# Fitting a minibinder to gamma-glutamylcyclotransferase

The surface covered by this binder is mostly a short helix and the loops on either side of it, where charged side chains lie among hydrophobic ones. The target is a gamma-glutamylcyclotransferase from an Acidimicrobiales bacterium, possibly one domain of the full protein, and the binder is a helical miniprotein of 67 residues.

Target sequence: MDHLVFVYGSLMDPAARRETLAHRTSSPAVEPLVVEGWERAWNCLSARTFEVVGAPEGQRFRRLVLGIRPRAGARCEGLVLRVDDRDLAALRRREAAYALTDLSPAAPGGERVVGFVPRPQRTDGLVEVDEPLVVERAYLDRCRSGARRHHLAEAAEELERALGRLRVVDPVPDT

Starting binder: MTIEEIAEELMKAGLKPEGYSKEELIEILNYLQSKGYTLEQLSESLKYDKDFFIEFIKRAKKRMENQ

Structure prediction before any mutation:
Amino acid sequence: MDHLVFVYGSLMDPAARRETLAHRTSSPAVEPLVVEGWERAWNCLSARTFEVVGAPEGQRFRRLVLGIRPRAGARCEGLVLRVDDRDLAALRRREAAYALTDLSPAAPGGERVVGFVPRPQRTDGLVEVDEPLVVERAYLDRCRSGARRHHLAEAAEELERALGRLRVVDPVPDT
Amino acid sequence: MTIEEIAEELMKAGLKPEGYSKEELIEILNYLQSKGYTLEQLSESLKYDKDFFIEFIKRAKKRMENQ
Repeated sequence: MDHLVFVYGSLMDPAARRETLAHRTSSPAVEPLVVEGWERAWNCLSARTFEVVGAPEGQRFRRLVLGIRPRAGARCEGLVLRVDDRDLAALRRREAAYALTDLSPAAPGGERVVGFVPRPQRTDGLVEVDEPLVVERAYLDRCRSGARRHHLAEAAEELERALGRLRVVDPVPDT
Repeated sequence: MTIEEIAEELMKAGLKPEGYSKEELIEILNYLQSKGYTLEQLSESLKYDKDFFIEFIKRAKKRMENQ
């Protein structure tokens, strides 16, 4: 069974898709897609903490990664991947922080489109984490590369502006 | 899953040795429902994002105690 999966972050990068879908002998079909009424946001908490180059030894930081959230009048430019059941299972394992969500009302055309929307505990302000929140440079660069490589001009401009607004860091390598 | 079943699984996942009772976990889960979390969301979080969900439960308890 074929699935149309909307991606808007690191999976816009071909290398990230190859890593996740390593069982495939060929890349899945991809097409640009804009979903209406959803916005890209740096709102998804990562599960792990890490130390940061240039920060005091022992200080822990938590990474923010991309999600999407409803917003009237907004639009989110990304890619749609055509994948099979095995591919979808691999994507779900990679995207444990996200709930697979029906995006069909937000997409043009009549086809069913799904996407990975952060789980409420990953975005909700109900409880606060103790660690400072940061964006990992390598993650941001992967998203930017994906947007540029697929000629997603709106996504690329949005991600370039993020460089000026976000606390972008390099993690200390694990020993 | 029911609230009781989710609470029991959280106990098994390590919250019992940390001093949580089943009744306390039910209270925390009911609190989350009152804040708009659906039973489906709670069940999926336990199934697919368990370790982060356990930490979220602990933070929710702290929030409840500060109200």

On the target, the short helix carries Pro120, Gln121 and Arg122. Arg119 precedes it, and the following loop presents Asp124, Leu126 and Val127, with Leu45, Ala47 and Arg62 nearby. All structures and outcomes here are computed, and none is measured.

Each candidate carries mutations in the binder and is compared with the parent sequence, the best design up to that point.

## Serine 21 to threonine, asparagine 30 to glutamate

Neither binder residue, Ser21 in a loop or Asn30 in helix 2, keeps contact with the target. The candidate scores level with the parent sequence, which stays. The new side chains also remain clear of the target. The hydrogen bond from binder Tyr37 to target Asp124 disappears, apparently at little cost.

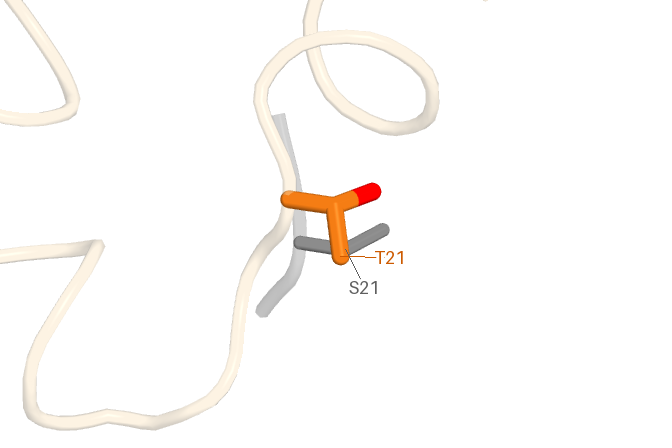
Serine 21 to threonine, with the old side chain gray and the new one orange; target residues, blue in these close-ups, are too distant to appear here. Dashes in these pictures mark polar contacts in a single prediction; the discussion ignores those that don't recur across predictions.

## Tyrosine 37 to asparagine, arginine 63 to glutamate

Tyr37, in a binder loop, rests against the target's Pro120, Asp124 and Leu126 and hydrogen-bonds to Asp124. Arg63, in helix 4, touches target Leu126 and bonds to its backbone.

This is a predicted loss, with no reliable placement of the binder, and the pair is dropped. Asparagine probably cannot cover the ring's footprint, and glutamate cannot donate arginine's hydrogen bond. Either could be responsible.

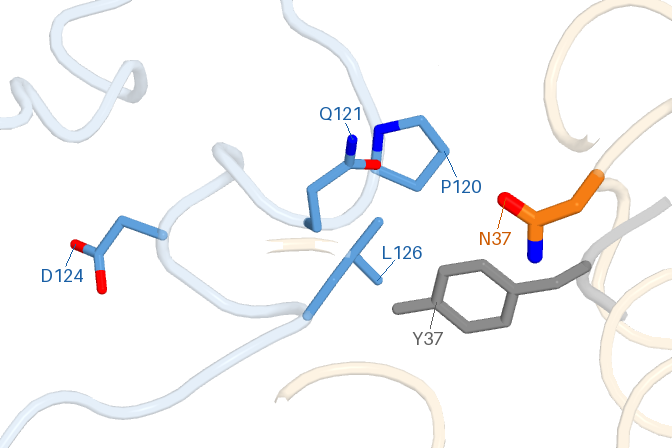
Tyrosine 37 to asparagine, beside target Pro120, Gln121, Asp124 and Leu126.

## Leucine 32 to glutamate, glutamate 44 to aspartate, tyrosine 48 to glutamine, phenylalanine 56 to leucine

Binder Leu32 grazes target Leu126. From helix 3, Glu44 forms a salt bridge with target Arg119 while Tyr48 leans on it. Phe56, in helix 4, covers target Gln121 and Val127.

The candidate scores far below the parent sequence and is discarded. Its binding position is uncertain, but losing two rings, shortening an acid and charging a hydrophobic position are all plausible causes.

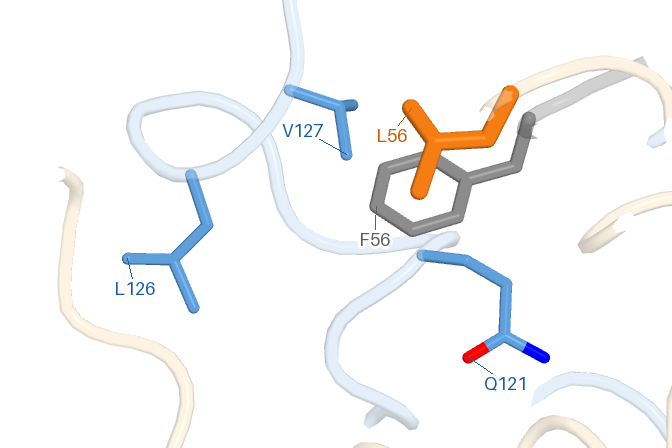
Phenylalanine 56 to leucine, near target Gln121, Leu126 and Val127.

## Glutamine 41 to glutamate, aspartate 49 to serine

Gln41, in binder helix 3, lies against target Pro120. Asp49, in the next loop, touches target Arg119, hydrogen-bonds to Gln121 and forms a salt bridge with Arg122.

A large predicted loss leaves the parent sequence in place, and the complex cannot be modelled with confidence. Serine lacks the charge to pair with Arg122, a likely cost, although the new acid at 41 may also contribute.

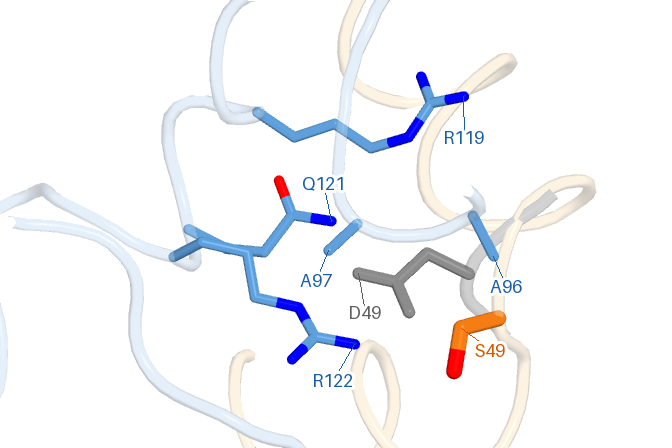
Aspartate 49 to serine, overlaid on the parent's pose near target Arg119, Gln121 and Arg122.

## Tyrosine 37 to methionine, phenylalanine 52 to methionine, phenylalanine 53 to lysine, alanine 60 to leucine

Binder Tyr37 holds its place by target Pro120, Asp124 and Leu126. In helix 4, Phe52 meets the target's Leu45, Ala47, Gln121 and Arg122, Phe53 brushes Gln121, and Ala60 has no lasting contact.

This candidate is expected to be a much weaker binder and is set aside. No dependable arrangement emerges. Flexible chains may be poor substitutes for flat rings, and lysine at 53 could disturb the binder's own packing.

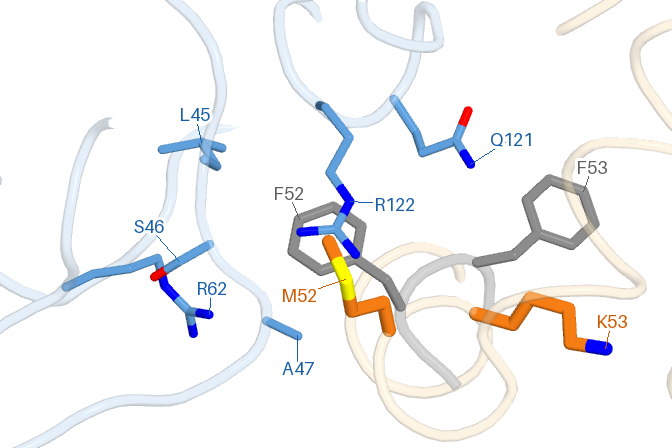
Phenylalanine 52 to methionine and phenylalanine 53 to lysine, overlaid on the parent's pose near target Leu45, Ala47, Gln121 and Arg122.

## Phenylalanine 52 to tyrosine, arginine 63 to lysine

Binder Phe52 sits among target Leu45, Ala47, Gln121 and Arg122, while Arg63 touches Leu126 and bonds to its backbone.

The prediction is essentially unchanged, so the parent sequence stays. Tyr52 keeps those neighbors except Leu45, and Lys63 keeps the backbone bond but not the packing. Binder Lys35 settles against target Leu126, while Tyr37 loses its bond to Asp124. These conservative mutations may each be neutral, or their effects may cancel.

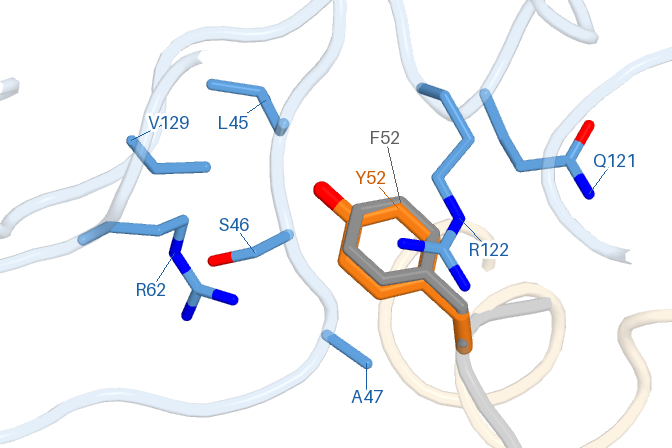
Phenylalanine 52 to tyrosine, among target Leu45, Ala47, Gln121 and Arg122.

## Lysine 35 to proline, serine 45 to aspartate

Lys35, in binder helix 2, only skims target Leu126. Ser45, in helix 3, hydrogen-bonds to target Gln121.

The pair scores far below the parent sequence and is rejected, with the binder's position unresolved. Proline may distort the helix, and aspartate may be too large or too charged for the space beside Gln121.

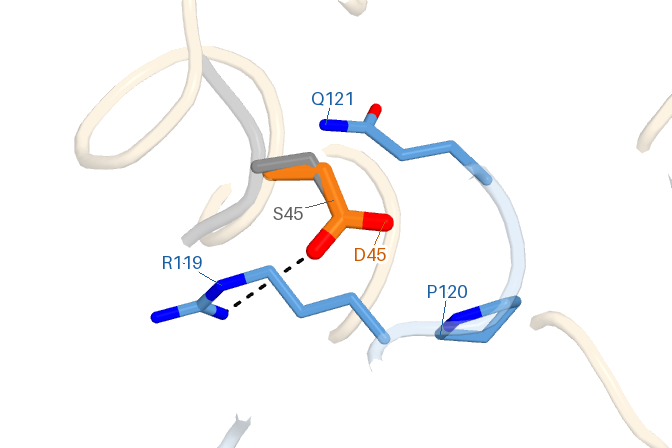
Serine 45 to aspartate, beside target Arg119, Pro120 and Gln121.

## Tyrosine 31 to tryptophan, phenylalanine 52 to tyrosine

Tyr31, in binder helix 2, makes only glancing contact with target Leu126. Phe52 again starts among target Leu45, Ala47, Gln121 and Arg122.

The result is a predicted gain, and this becomes the parent sequence. Binder Trp31 and Lys35 both rest on target Leu126, and Tyr52 keeps all its predecessor's neighbors but Leu45. The larger indole probably reaches the leucine better. Tyr52 brought no net gain alongside Lys63, which points toward tryptophan without isolating it.

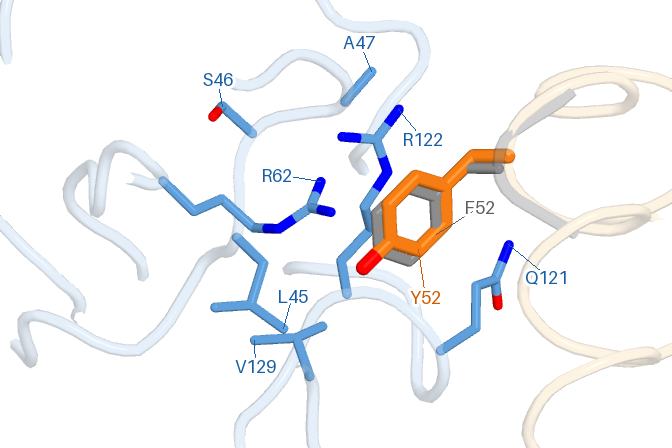
Phenylalanine 52 to tyrosine, shown with target Ala47, Gln121, Arg122 and their neighbors.

## Aspartate 49 to glutamine, arginine 59 to tyrosine

Binder Asp49 engages target Arg119, Gln121 and Arg122. Arg59, in helix 4, lies along target Val127 and Val129, close to the like charge of Arg62.

Predicted binding falls steeply, and neither mutation is kept. The model offers no trustworthy placement. Glutamine, like serine earlier, cannot form the salt bridge to Arg122, and any relief of repulsion at 59 does not rescue the pair.

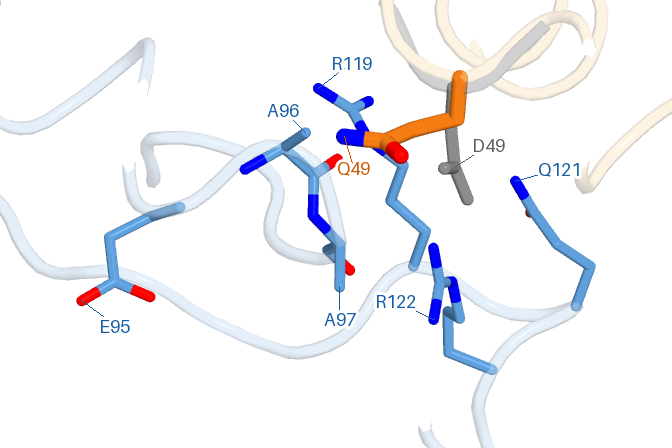
Aspartate 49 to glutamine, overlaid on the parent's pose near target Arg119, Gln121 and Arg122.

## Lysine 35 to glutamine, tyrosine 37 to phenylalanine, phenylalanine 56 to leucine, arginine 63 to tyrosine

Binder Lys35 touches target Leu126, and Arg63 bonds to that residue's backbone. Tyr37 meets target Pro120, and Phe56 covers Gln121 and Val127.

The candidate scores far below the parent sequence and goes no further. Without a credible model of the complex, the cause stays open, though leucine at 56 has now appeared in two large losses.

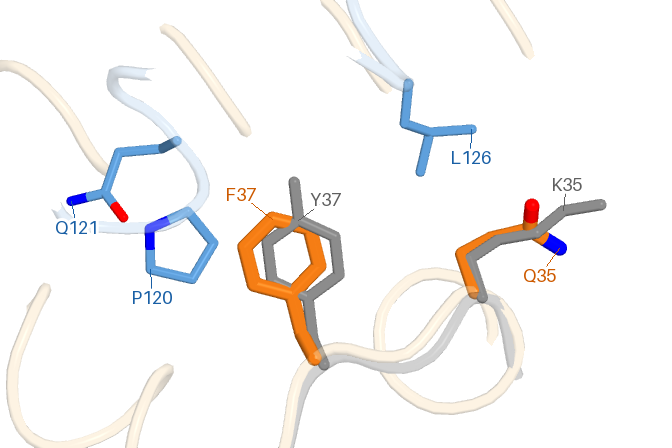
Tyrosine 37 to phenylalanine and lysine 35 to glutamine, overlaid on the parent's pose near target Pro120, Gln121 and Leu126.

## Isoleucine 3 to leucine, glutamate 23 to glutamine, serine 45 to alanine, lysine 47 to isoleucine

Of these binder residues, only Ser45 has a steady contact, its hydrogen bond to target Gln121.

The candidate is expected to be a stronger binder and becomes the parent sequence. Ala45 just brushes Gln121, and the other new residues stay off the target. The serine's bond is evidently dispensable here. Alanine may stabilize helix 3, but the contacts do not explain the gain.

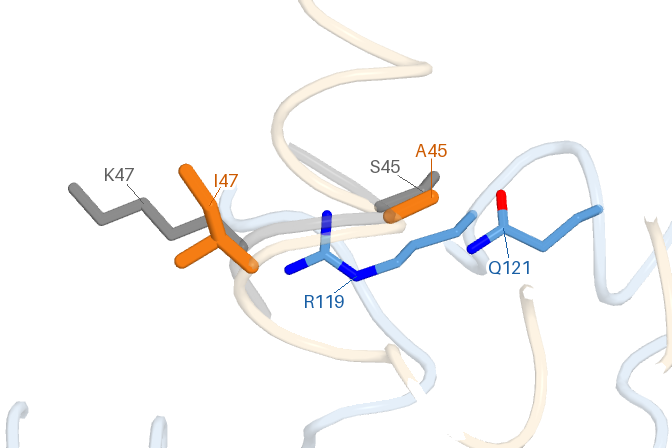
Serine 45 to alanine and lysine 47 to isoleucine, with target Arg119 and Gln121.

## Glutamate 18 to alanine, isoleucine 57 to threonine

Neither Glu18, in a binder loop, nor Ile57, in helix 4, holds any contact with the target.

The pair scores above the parent sequence and is carried forward. Both positions stay off the target, yet binder Tyr37 gains a hydrogen bond to the backbone of target Gln121, and Tyr48 reaches target Arg92. The effect is presumably indirect, perhaps a small shift in how the helices sit.

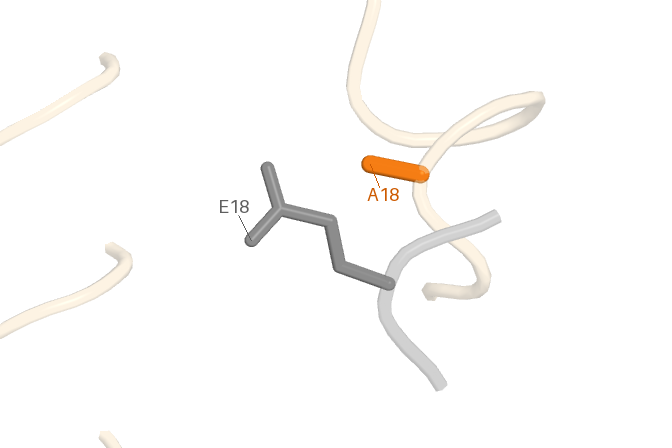
Glutamate 18 to alanine, with no target residue near enough to draw.

## Tryptophan 31 to tyrosine, glutamine 41 to valine, arginine 59 to serine, alanine 60 to methionine

Binder Trp31 covers target Leu126, Gln41 meets Pro120, and Ala60 grazes Val127. In this parent, Arg59 lies along target Val127 and Val129, bonds to the Glu128 backbone and forms a salt bridge with Glu131, still close to Arg62.

A large predicted loss rules the candidate out. Val41 still meets Pro120, but positions 31, 59 and 60 lose touch with the target. Binder Lys35 leaves Leu126, and Tyr37 loses its bonds to Gln121 and Asp124. Shrinking the side chains at 31 and 59 probably loosens the hold on this target loop.

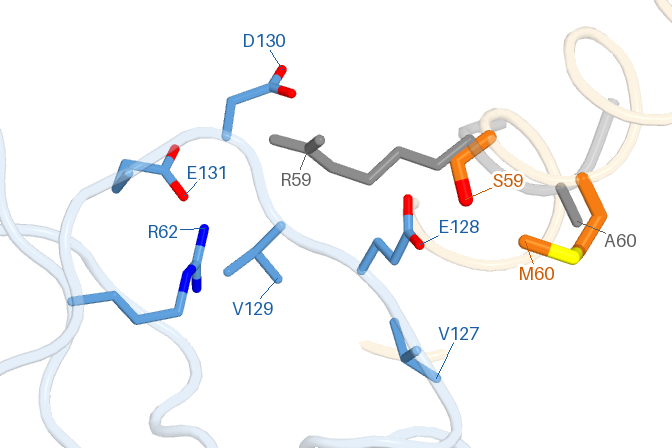
Arginine 59 to serine and alanine 60 to methionine, near target Arg62 and the stretch from Val127 to Glu131.

## Tyrosine 48 to asparagine, arginine 59 to tyrosine

Binder Tyr48 leans on target Arg92 and Arg119, while Arg59 runs along the target loop from Val127 to Glu131.

The candidate scores far below the parent sequence, which is retained. Asn48 makes only light contact with target Ala96 and Arg119. Tyr59 still covers both valines but loses the backbone bond and salt bridge. Aromatic rings pair well with arginines, so the missing ring at 48 and the missing charge at 59 could both matter.

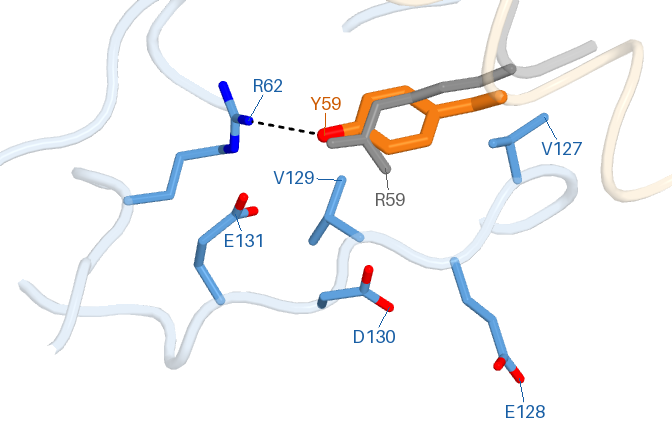
Arginine 59 to tyrosine, near target Arg62, Val127, Glu128, Val129 and Glu131.

## Alanine 45 to serine, tyrosine 52 to phenylalanine

Both mutations restore starting residues. Binder Ala45 skims target Arg119 and Gln121. Tyr52 sits against target Ala47, Gln121 and Arg122, and in this parent also hydrogen-bonds to the Gln121 backbone.

The reversal brings a large predicted loss and is not adopted. Ser45 regains its bond to Gln121, and Phe52 regains target Leu45 but lacks the backbone bond. Binder Trp31 and Lys35 slip off target Leu126, and Tyr37 stops packing against Asp124. Ala45, Tyr52 or both probably help seat the whole binder.

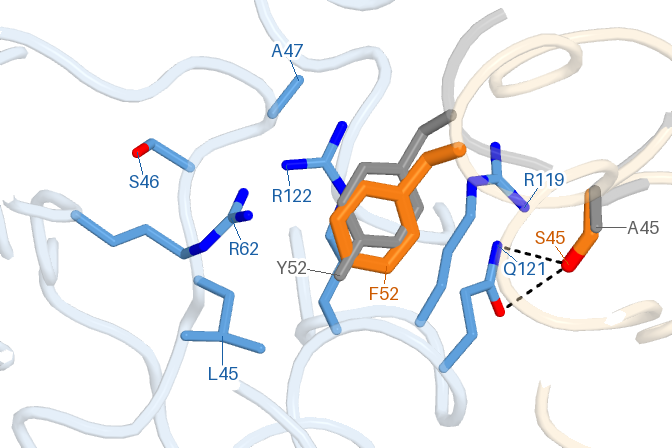
Tyrosine 52 to phenylalanine and alanine 45 to serine, near target Leu45, Ala47, Arg119, Gln121 and Arg122.

## Tyrosine 37 to glutamine, tyrosine 52 to isoleucine

Both binder tyrosines hydrogen-bond to the backbone of target Gln121. Tyr37 also touches target Pro120 and bonds to Asp124, while Tyr52 contacts Ala47 and Arg122.

This candidate is expected to be a far weaker binder and is dropped. It has no well-defined position on the target, plausibly because neither replacement offers a ring tipped with a hydroxyl.

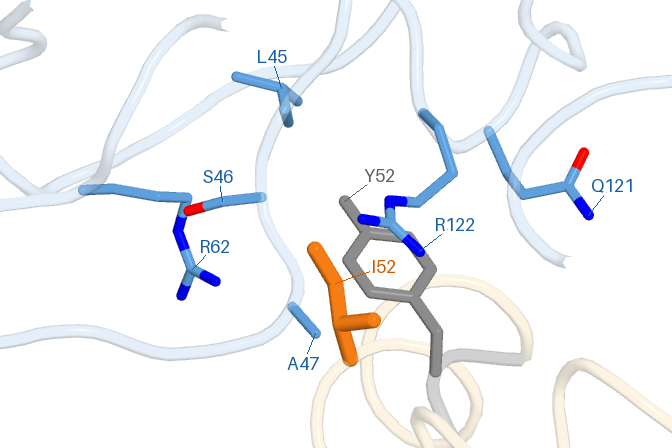
Tyrosine 52 to isoleucine, among target Leu45, Ala47, Gln121 and Arg122.

## Lysine 35 to leucine, phenylalanine 56 to leucine

Binder Lys35 lies against target Leu126, and Phe56 spans target Gln121 and Val127.

The pair scores far below the parent sequence and is not kept. Leu35 still touches Leu126, but Leu56 reaches only Val127. Binder Trp31 loses Leu126, and Tyr37 loses Pro120 and its bond to the Gln121 backbone. A new salt bridge from binder Glu55 to target Arg62 does not compensate. Leucine at 56 is probably too small, consistent with both earlier candidates carrying it, though it is never tested alone.

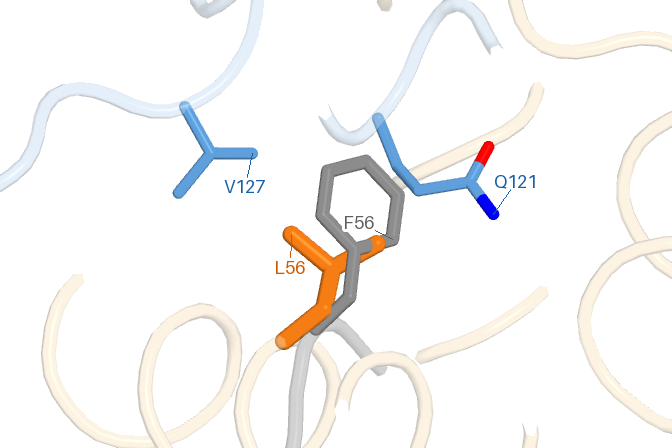
Phenylalanine 56 to leucine, beside target Gln121 and Val127.

## The resulting design

The best design is the candidate that introduced Ala18 and Thr57, and it also inherits Leu3, Gln23, Trp31, Ala45, Ile47 and Tyr52. It scores far above the starting binder, and its interface is predicted with confidence.

Final binder: MTLEEIAEELMKAGLKPAGYSKQELIEILNWLQSKGYTLEQLSEALIYDKDYFIEFTKRAKKRMENQ

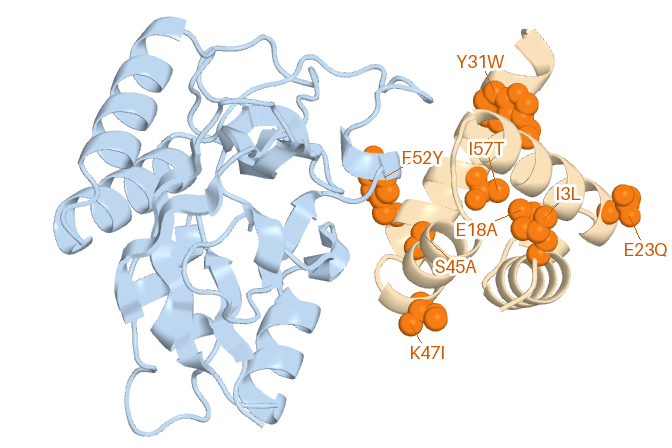
The final complex, with the target pale blue, the binder pale orange and the side chains that differ from the start as orange spheres.

## What this target wants from a binder

The predictions favor aromatic rings around the target's Gln121. Tyrosines at binder positions 37 and 52 combine packing with hydrogen bonds to its backbone, and phenylalanine at 56 spans it and Val127. A small residue suits position 45, with alanine preferred. Target Leu126 is best covered by tryptophan at 31 alongside Lys35, while binder Gln41 rests on target Pro120.

The predictions also favor complementary charges: binder Asp49 for target Arg122, Glu44 for Arg119, and Arg59 for Glu131, despite the nearby target Arg62. Binder Tyr48 adds a ring against target Arg92 and Arg119.

The changes to avoid are replacing these rings with non-aromatic side chains, neutralizing position 49 or 59, and combining proline at 35 with aspartate at 45. Since every candidate carries several mutations, each single-position preference remains an inference.